# Antibody Fv designs against Elongin-B

Target, Elongin-B: MDVFLMIRRKKLTIFTDAKDTTTVLELKKIIEGILKIPPQDQQLFNKDNTIMEDDRMLQDYGLTSATAKAQSPATVGLAVRESVDTFEHLELTPYSAPPDLPDVMKSQEANGQEQSS

Starting Fv, numbered sequentially along each chain: VH: EVQLQESGPSLVKPSQTLSLTCSVTGDSVRRRAWSWIRKFPGNKLEYMGYIFSDGITAYHPSLKSRISITRDTSKNQYYLQLNSVTTEDTATYYCASPSGDVWGAGTTVTVSS VL: DIVLTQSPATLSVTPGDSVSLSCRASQSIDYMLHWYQQKSHESPRLLIKYADMLQSGIPSRFSGSGSGTDFTLSINSVETEDFGMYFCQQSYSSSYTFGGGTKLEIK

Co-folded model of the target and the binder:
Amino acid sequence: MDVFLMIRRKKLTIFTDAKDTTTVLELKKIIEGILKIPPQDQQLFNKDNTIMEDDRMLQDYGLTSATAKAQSPATVGLAVRESVDTFEHLELTPYSAPPDLPDVMKSQEANGQEQSS
Amino acid sequence: EVQLQESGPSLVKPSQTLSLTCSVTGDSVRRRAWSWIRKFPGNKLEYMGYIFSDGITAYHPSLKSRISITRDTSKNQYYLQLNSVTTEDTATYYCASPSGDVWGAGTTVTVSS
Amino acid sequence: DIVLTQSPATLSVTPGDSVSLSCRASQSIDYMLHWYQQKSHESPRLLIKYADMLQSGIPSRFSGSGSGTDFTLSINSVETEDFGMYFCQQSYSSSYTFGGGTKLEIK
């Protein structure tokens, strides 16, 4: 089943889609294709600020077609490695209004795109 | 900046329960999965098991009848309990993250009468 | 459980040699194989995840390859700090297992 995601890092927002059976590692590879950050330098966060483990599926974190819709994508936080031993702190800059969805996501079949705010 | 520190007895008698504590600093024990790994004399490693952020556990099949991994979010600690120990449980015990990027220094436990 | 068999048990080399360490799984584990280094009196250090994904801070002389049942850790031009134990570990099943280890020692 398709899931629609909003990957958020500080002021950056990326919209992408995946399957509920996509692993967290596979999602990190999708993000690598967009941001050129290798998976070992990524930390992904569920909505409760828990760190998403590479071997788990998105559905194991409650990311399903019912909770991650094209019209209402689910948020996944992204923190990037700063040094061998440290990742940046997860900071999501609030918007005064939600960012507009890409037209493709409004119509069902969204592709991942980088979006800076 | 995340640090793990094992604590507990260095000597346990056969048939008793081994209880170890891992103290977590620099992160919340609730935020990620945490594991216990041991190294036997002779440089053999065994992945004992782990506890996920939602509290679900997975254990090595050979230990499943006598192992328990639990956590206490108010103390920011997680625990290993191993029942009915024998001299074959003598090892250095490590707390670690399942991602493999964070390890404690290890604590040596000897099982001996 | 999934058995990982590492060979050779001991590998004696001179600094500057290039070496390959083998890990064989008792069943297909896809790419879910990871490599650790452990030196005396130290905790294990993660080198490679998912067969070939070199971790941050690990020298580029380390590389991994393989999938399914046969996996290889390669060290191009061994350095003196590379001597120690090397372990493979699988995460394909929820019951993670380690291989028996390969000791890399100076000839």

All structures and outcomes here are computed predictions, and none has been measured.

## The loops around the target's Glu53 and Asp55

VH Ala33→Ser + VL Tyr50→Arg greatly decreases predicted affinity against the starting design, which serves as the first reference. Ala33 holds the target's Glu53 through packing and a backbone hydrogen bond, while Tyr50 lies against its Leu25, Asp54 and Asp55 and hydrogen-bonds to Asp55. The variant has no reliable pose, and either edit could be responsible.

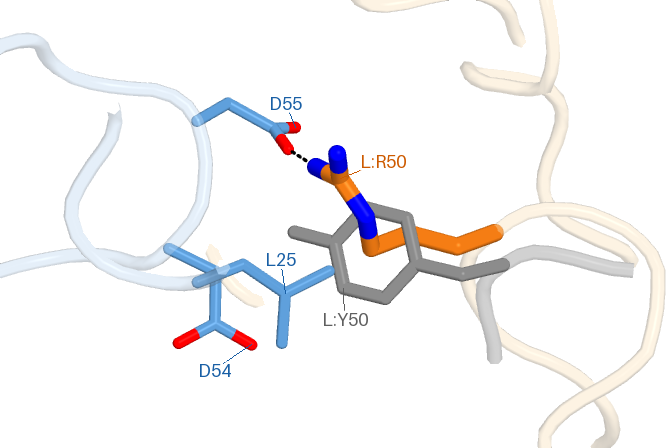
VL Tyr50→Arg near the target's Leu25, Asp54 and Asp55, with the old side chain gray, the new one orange and target residues blue. The close-ups each come from a single predicted structure, whose polar contacts are dashed; the text goes by what most predictions agree on, which may be fewer bonds.

VH Phe52→Glu is predicted to be very damaging. The CDR-H2 ring rests on the target's Glu53 and Arg56, and with glutamate there the Fv finds no dependable placement. Lost packing and repulsion from Glu53 are plausible causes.

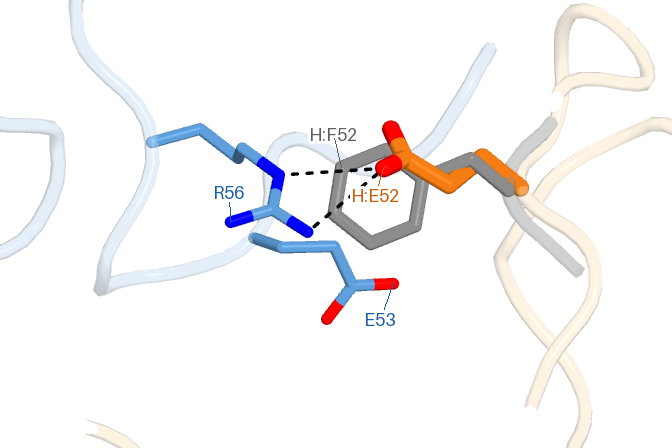
VH Phe52→Glu beside the target's Glu53 and Arg56.

With VL Ser91→His + VL Tyr96→Leu, predicted affinity decreases sharply. In CDR-L3, Ser91 hydrogen-bonds to the target's Asp55 and Tyr96 just grazes it. Both hydroxyls disappear together, and the resulting pose is too uncertain to interpret.

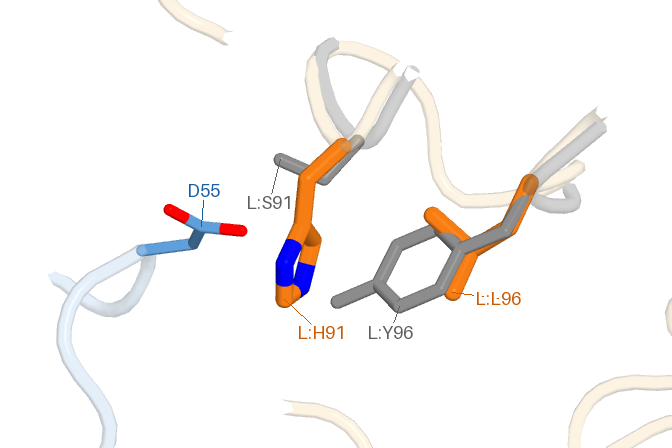
VL Ser91→His + VL Tyr96→Leu near the target's Asp55, with the variant overlaid on the earlier pose.

VH Phe52→Gly + VL Tyr50→Arg is predicted to be severely damaging. It removes one ring from the target's Glu53 and Arg56 and another from its Leu25, Asp54 and Asp55, leaving no credible pose. Arginine's charge suits the aspartates, but may be a poor substitute for flat packing.

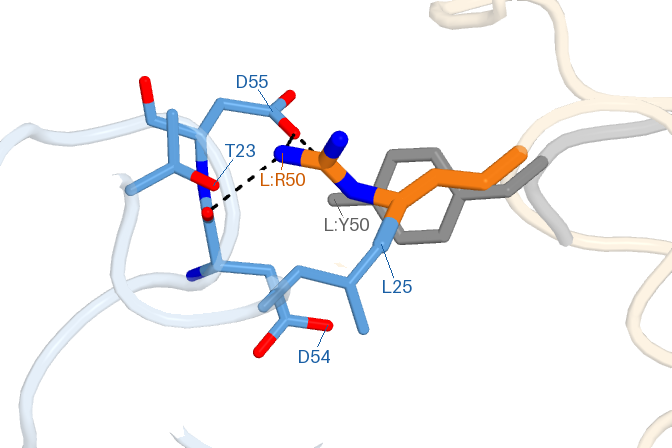
VL Tyr50→Arg with the target's Thr23, Leu25, Asp54 and Asp55.

Predicted affinity decreases steeply for VH Arg32→Gly + VL Leu54→Val. Arg32 leans on the target's Ile51, and Leu54 makes a backbone hydrogen bond to its Gln40. The variant cannot be placed with confidence. Valine can offer the same backbone bond, whereas glycine loses the packing and may loosen CDR-H1.

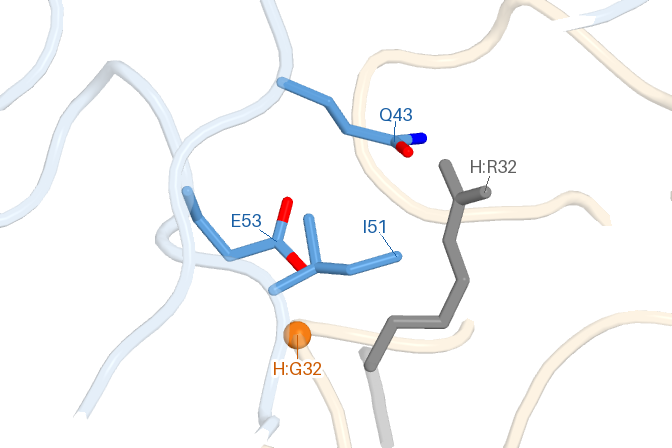
VH Arg32→Gly near the target's Gln43, Ile51 and Glu53, with the variant overlaid on the earlier pose.

VH Phe52→Tyr increases predicted affinity and becomes the reference. The ring stays on the target's Glu53 and Arg56 and now also packs against and hydrogen-bonds to its Asp55, probably through the added hydroxyl. VL Tyr96 gains a bond to that aspartate too, while VL Met32 loses touch with it and VL Tyr50 moves its bond to the target's Asp54.

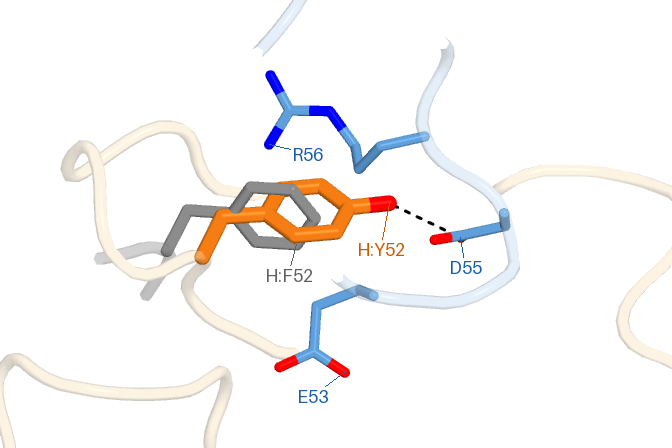
VH Phe52→Tyr among the target's Glu53, Asp55 and Arg56.

## The heavy-chain edge and the light-chain contacts

VH Tyr52→Gln + VH Ser53→Asn is predicted to be highly damaging. Ser53 sits against the target's Thr50, next to the tyrosine's contacts, and the variant yields no trustworthy pose. Glutamine can hydrogen-bond but lacks the ring, which may matter, although the asparagine could share the blame.

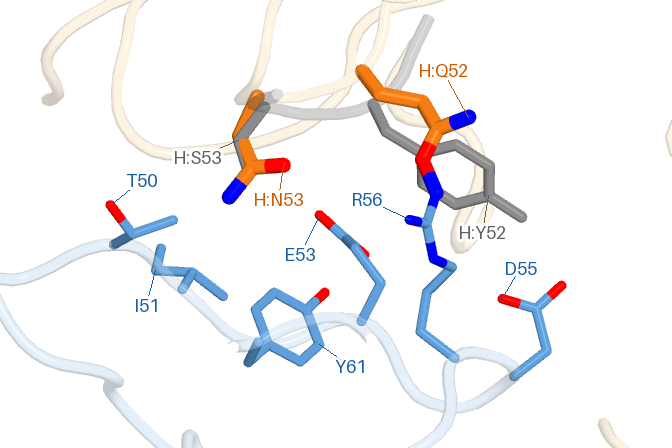
VH Tyr52→Gln + VH Ser53→Asn near the target's Thr50, Glu53, Asp55 and Arg56.

For VH Arg31→Leu + VL Tyr96→Asp, predicted affinity decreases by a wide margin. Arg31 packs on the target's Phe45 and bonds to the backbone of its Asn49 and Ile51, while Tyr96 bonds to its Asp55. No convincing pose remains. Leucine's side chain cannot donate a hydrogen bond, and the new aspartate probably repels the target's.

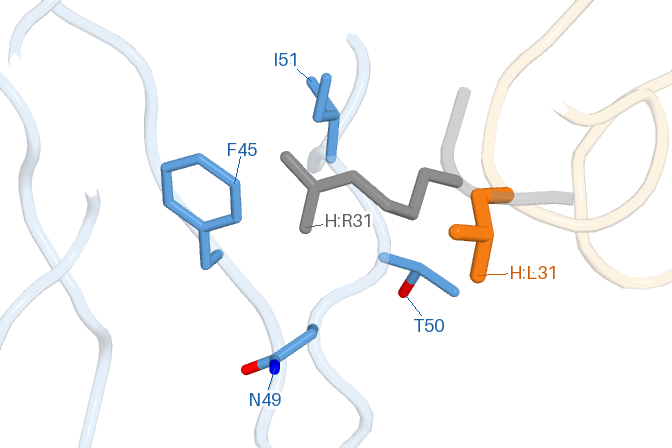
VH Arg31→Leu beside the target's Phe45, Asn49, Thr50 and Ile51.

VH Arg32→Tyr + VH Ala33→His decreases predicted affinity. Tyr32 still touches the target's Ile51, and His33 adds a hydrogen bond to its Glu53, but the pose shifts. VH Arg31 loses both bonds to the target's backbone, and VH Ser53 leaves the target's Thr50. New contacts elsewhere, including a salt bridge from VL Asp30 to the target's Lys29, apparently do not compensate.

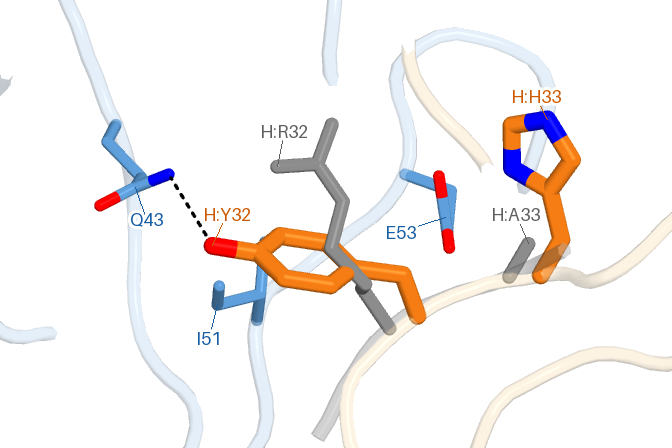
VH Arg32→Tyr + VH Ala33→His with the target's Gln43, Ile51 and Glu53.

VL Leu54→Val + VL Tyr96→Phe is predicted to be damaging. Valine keeps the backbone bond to the target's Gln40, while phenylalanine, lacking a hydroxyl, only brushes its Asp55. That lost bond is the likelier cause, though neither edit is tested alone.

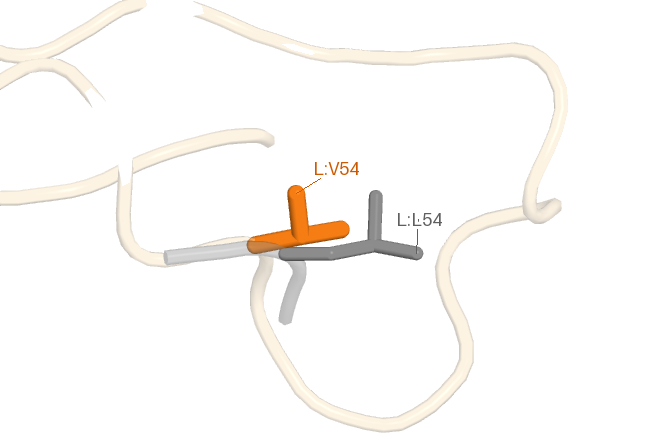
VL Leu54→Val, with no target residue close enough to be drawn.

## CDR-H3, CDR-L2 and the acidic patches

With VH Pro98→Arg + VL Ser56→Arg, predicted affinity increases, and both edits enter the reference. Pro98 in CDR-H3 has no lasting target contact, whereas Arg98 packs on the target's Glu53 and forms salt bridges with Glu53 and Asp55. VL Arg56 replaces serine's hydrogen bonds to the target's Asp41 and Arg81 with a salt bridge to Asp41, and still packs on Arg81 despite their like charges. Charge pairing plausibly explains the gain, but each arginine's share is unknown.

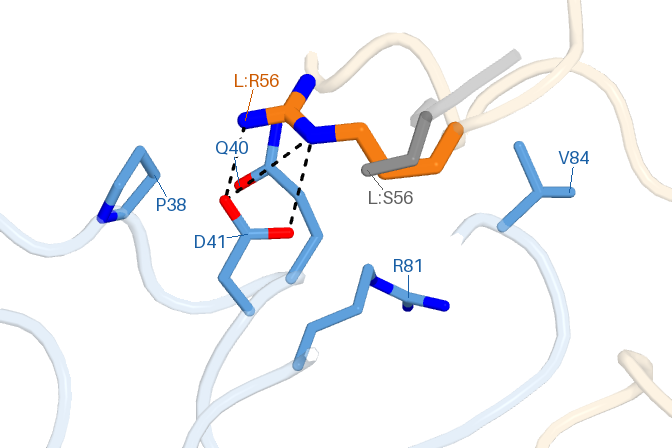
VL Ser56→Arg near the target's Gln40, Asp41 and Arg81.

VH Ser53→Gln + VL Tyr50→Ile brings a large decrease in predicted affinity. Gln53 keeps the contact with the target's Thr50 and bonds to its Ile51 backbone, and Ile50 covers its Leu25, Asp54 and Asp55. However, VH Ala33 and VH Tyr52 stop packing on the target's Glu53, and VH Asp54 loses a salt bridge to its Arg56. These losses, and a nonpolar side chain against two carboxylates, may outweigh the additions.

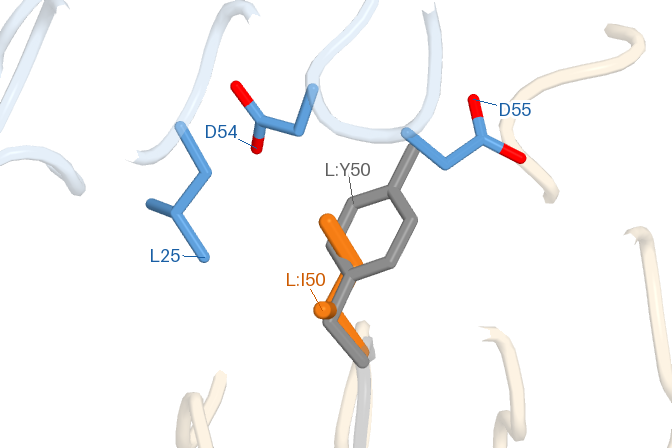
VL Tyr50→Ile by the target's Leu25, Asp54 and Asp55, with the old binder overlaid on the new pose.

VH Ala58→Gly + VL Tyr50→His is predicted to be advantageous, and the pair is carried into the reference. His50 retains the packing on the target's Leu25 and Asp54 and adds a hydrogen bond to its Asp55. VL Ser91 takes over from VL Tyr96 in bonding to Asp55, and VL Met53 settles against Leu25. VH position 58 makes no persistent contact before or after.

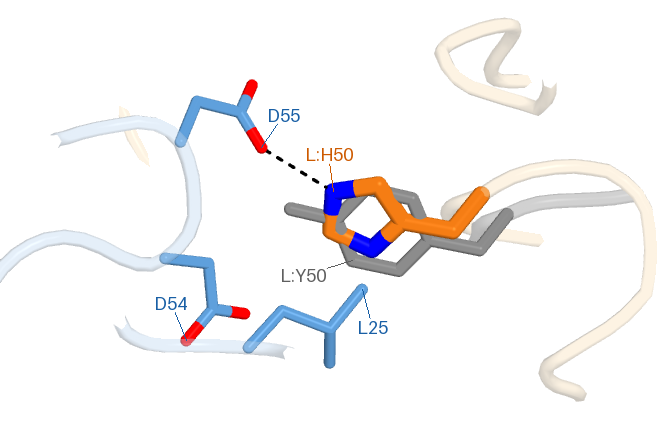
VL Tyr50→His against the target's Leu25, Asp54 and Asp55.

VL His50→Tyr is predicted to be tolerated, with about the same affinity, so the reference keeps histidine. Tyrosine covers the target's Leu25 and Asp54 without bonding to its Asp55, and VL Tyr96 again replaces VL Ser91 as a partner for Asp55. Either ring seems to serve. This hints that VH Gly58 contributes to the preceding gain, in a way the contacts do not explain.

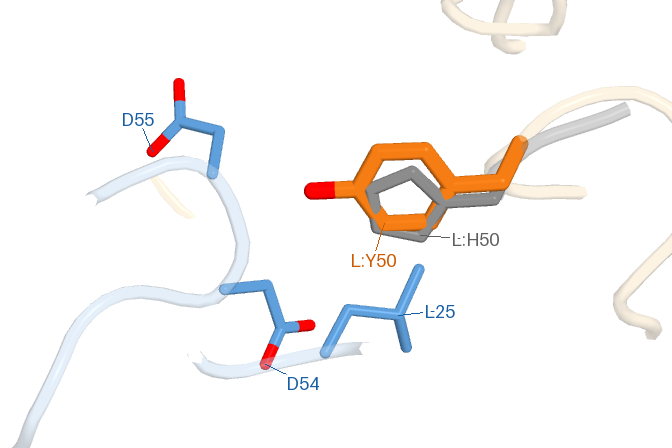
VL His50→Tyr against the target's Leu25, Asp54 and Asp55.

## The aromatic and arginine positions

VH Tyr52→Phe leaves predicted affinity essentially unchanged, and tyrosine stays. Both rings pack on the target's Glu53 and Arg56. In this reference the tyrosine no longer bonds to the target's Asp55, now paired with VH Arg98, which may be why its hydroxyl is dispensable.

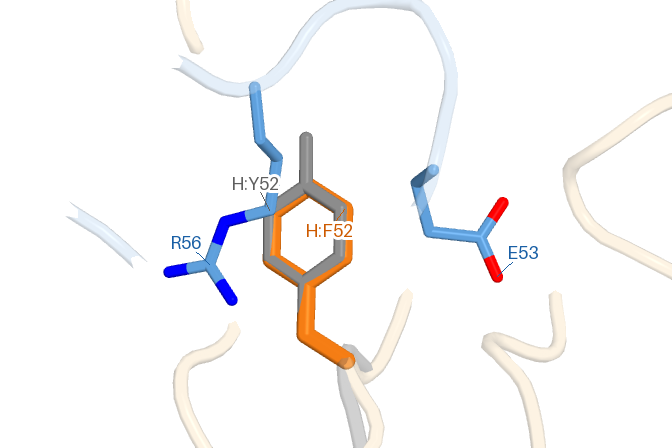
VH Tyr52→Phe beside the target's Glu53 and Arg56.

VH Arg32→Trp + VL Arg56→Trp is predicted to be strongly damaging. Trp32 keeps the contact with the target's Ile51. Trp56 spreads over its Asp41, Arg81, Ser83 and Val84 but gives up the salt bridge to Asp41. Although VL Lys49 gains a bridge to the target's Asp54, removing two positive charges probably suits this acidic surface poorly.

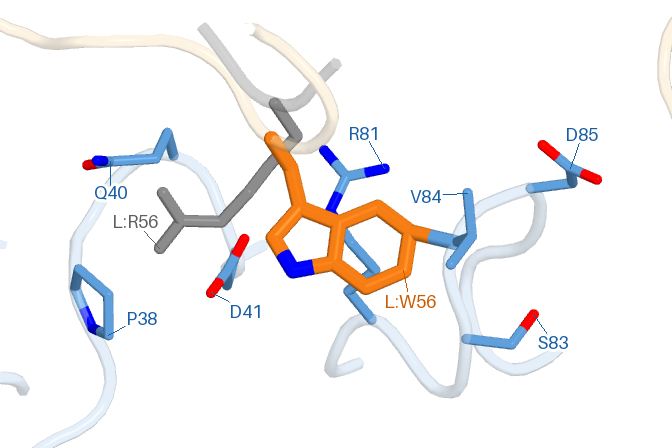
VL Arg56→Trp near the target's Asp41, Arg81, Ser83 and Val84.

Predicted affinity decreases with VH Arg31→Tyr + VL Tyr31→Phe. The new VH tyrosine lies against the target's Asn49 and Thr50 and keeps the main-chain bond to its Ile51, but loses arginine's bond to the Asn49 backbone. VL Phe31 touches the target's Leu25 just as tyrosine does, so the VH edit is the more likely cause.

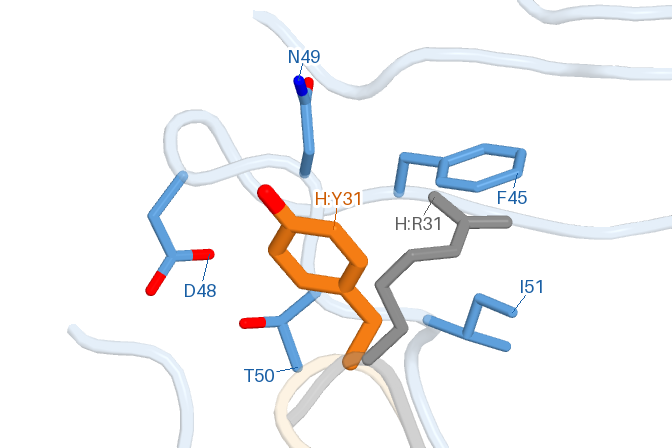
VH Arg31→Tyr with the target's Phe45, Asn49, Thr50 and Ile51.

VH Tyr52→Arg + VL Ser91→Asp greatly decreases predicted affinity. The ring on the target's Glu53 and Arg56 is gone, as is serine's bond to its Asp55, and no reliable pose emerges. Each edit may meet a like charge: arginine at the target's Arg56, and aspartate at its Asp55.

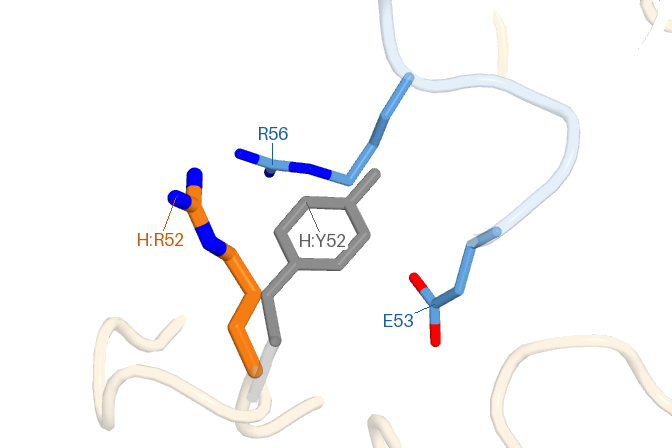
VH Tyr52→Arg beside the target's Glu53 and Arg56.

## The whole interface

The best design carries VH Phe52→Tyr + VH Ala58→Gly + VH Pro98→Arg + VL Tyr50→His + VL Ser56→Arg. Its interface is modelled with confidence, and its predicted affinity is far above that of the start.

Final Fv: VH: EVQLQESGPSLVKPSQTLSLTCSVTGDSVRRRAWSWIRKFPGNKLEYMGYIYSDGITGYHPSLKSRISITRDTSKNQYYLQLNSVTTEDTATYYCASRSGDVWGAGTTVTVSS VL: DIVLTQSPATLSVTPGDSVSLSCRASQSIDYMLHWYQQKSHESPRLLIKHADMLQRGIPSRFSGSGSGTDFTLSINSVETEDFGMYFCQQSYSSSYTFGGGTKLEIK

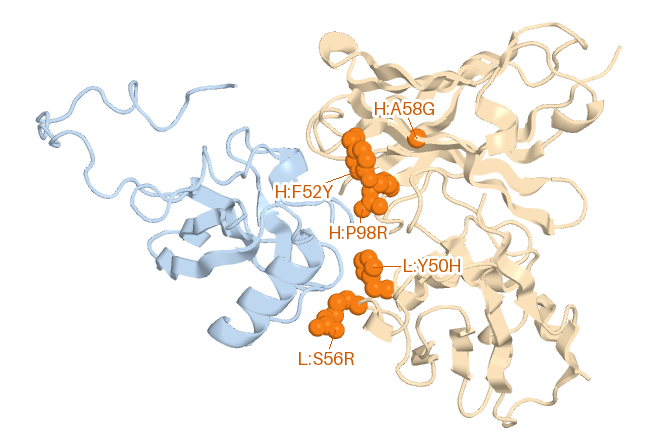
The final complex, with the target pale blue, the binder pale orange and side chains that differ from the start as orange spheres.

The predictions favor positive charges and hydrogen-bond donors facing Elongin-B's acidic residues: VH Arg98 at Glu53 and Asp55, VL Arg56 at Asp41, and a hydroxyl from VL Ser91 or VL Tyr96 at Asp55. They also favor two rings, Tyr or Phe at VH 52 over the target's Glu53 and Arg56, and His or Tyr at VL 50 over its Leu25 and Asp54. Along the target's Asn49 to Glu53, they favor keeping VH Arg31 and Arg32, with small residues at VH 33 and 53.

Designs fare worse when they replace either ring with a nonaromatic residue, even arginine, put an acid beside the target's Glu53 or Asp55, or trade the interface arginines for bulky aromatics. Most of this evidence comes from paired edits, so the preference for a ring at VH 52 is the most directly supported.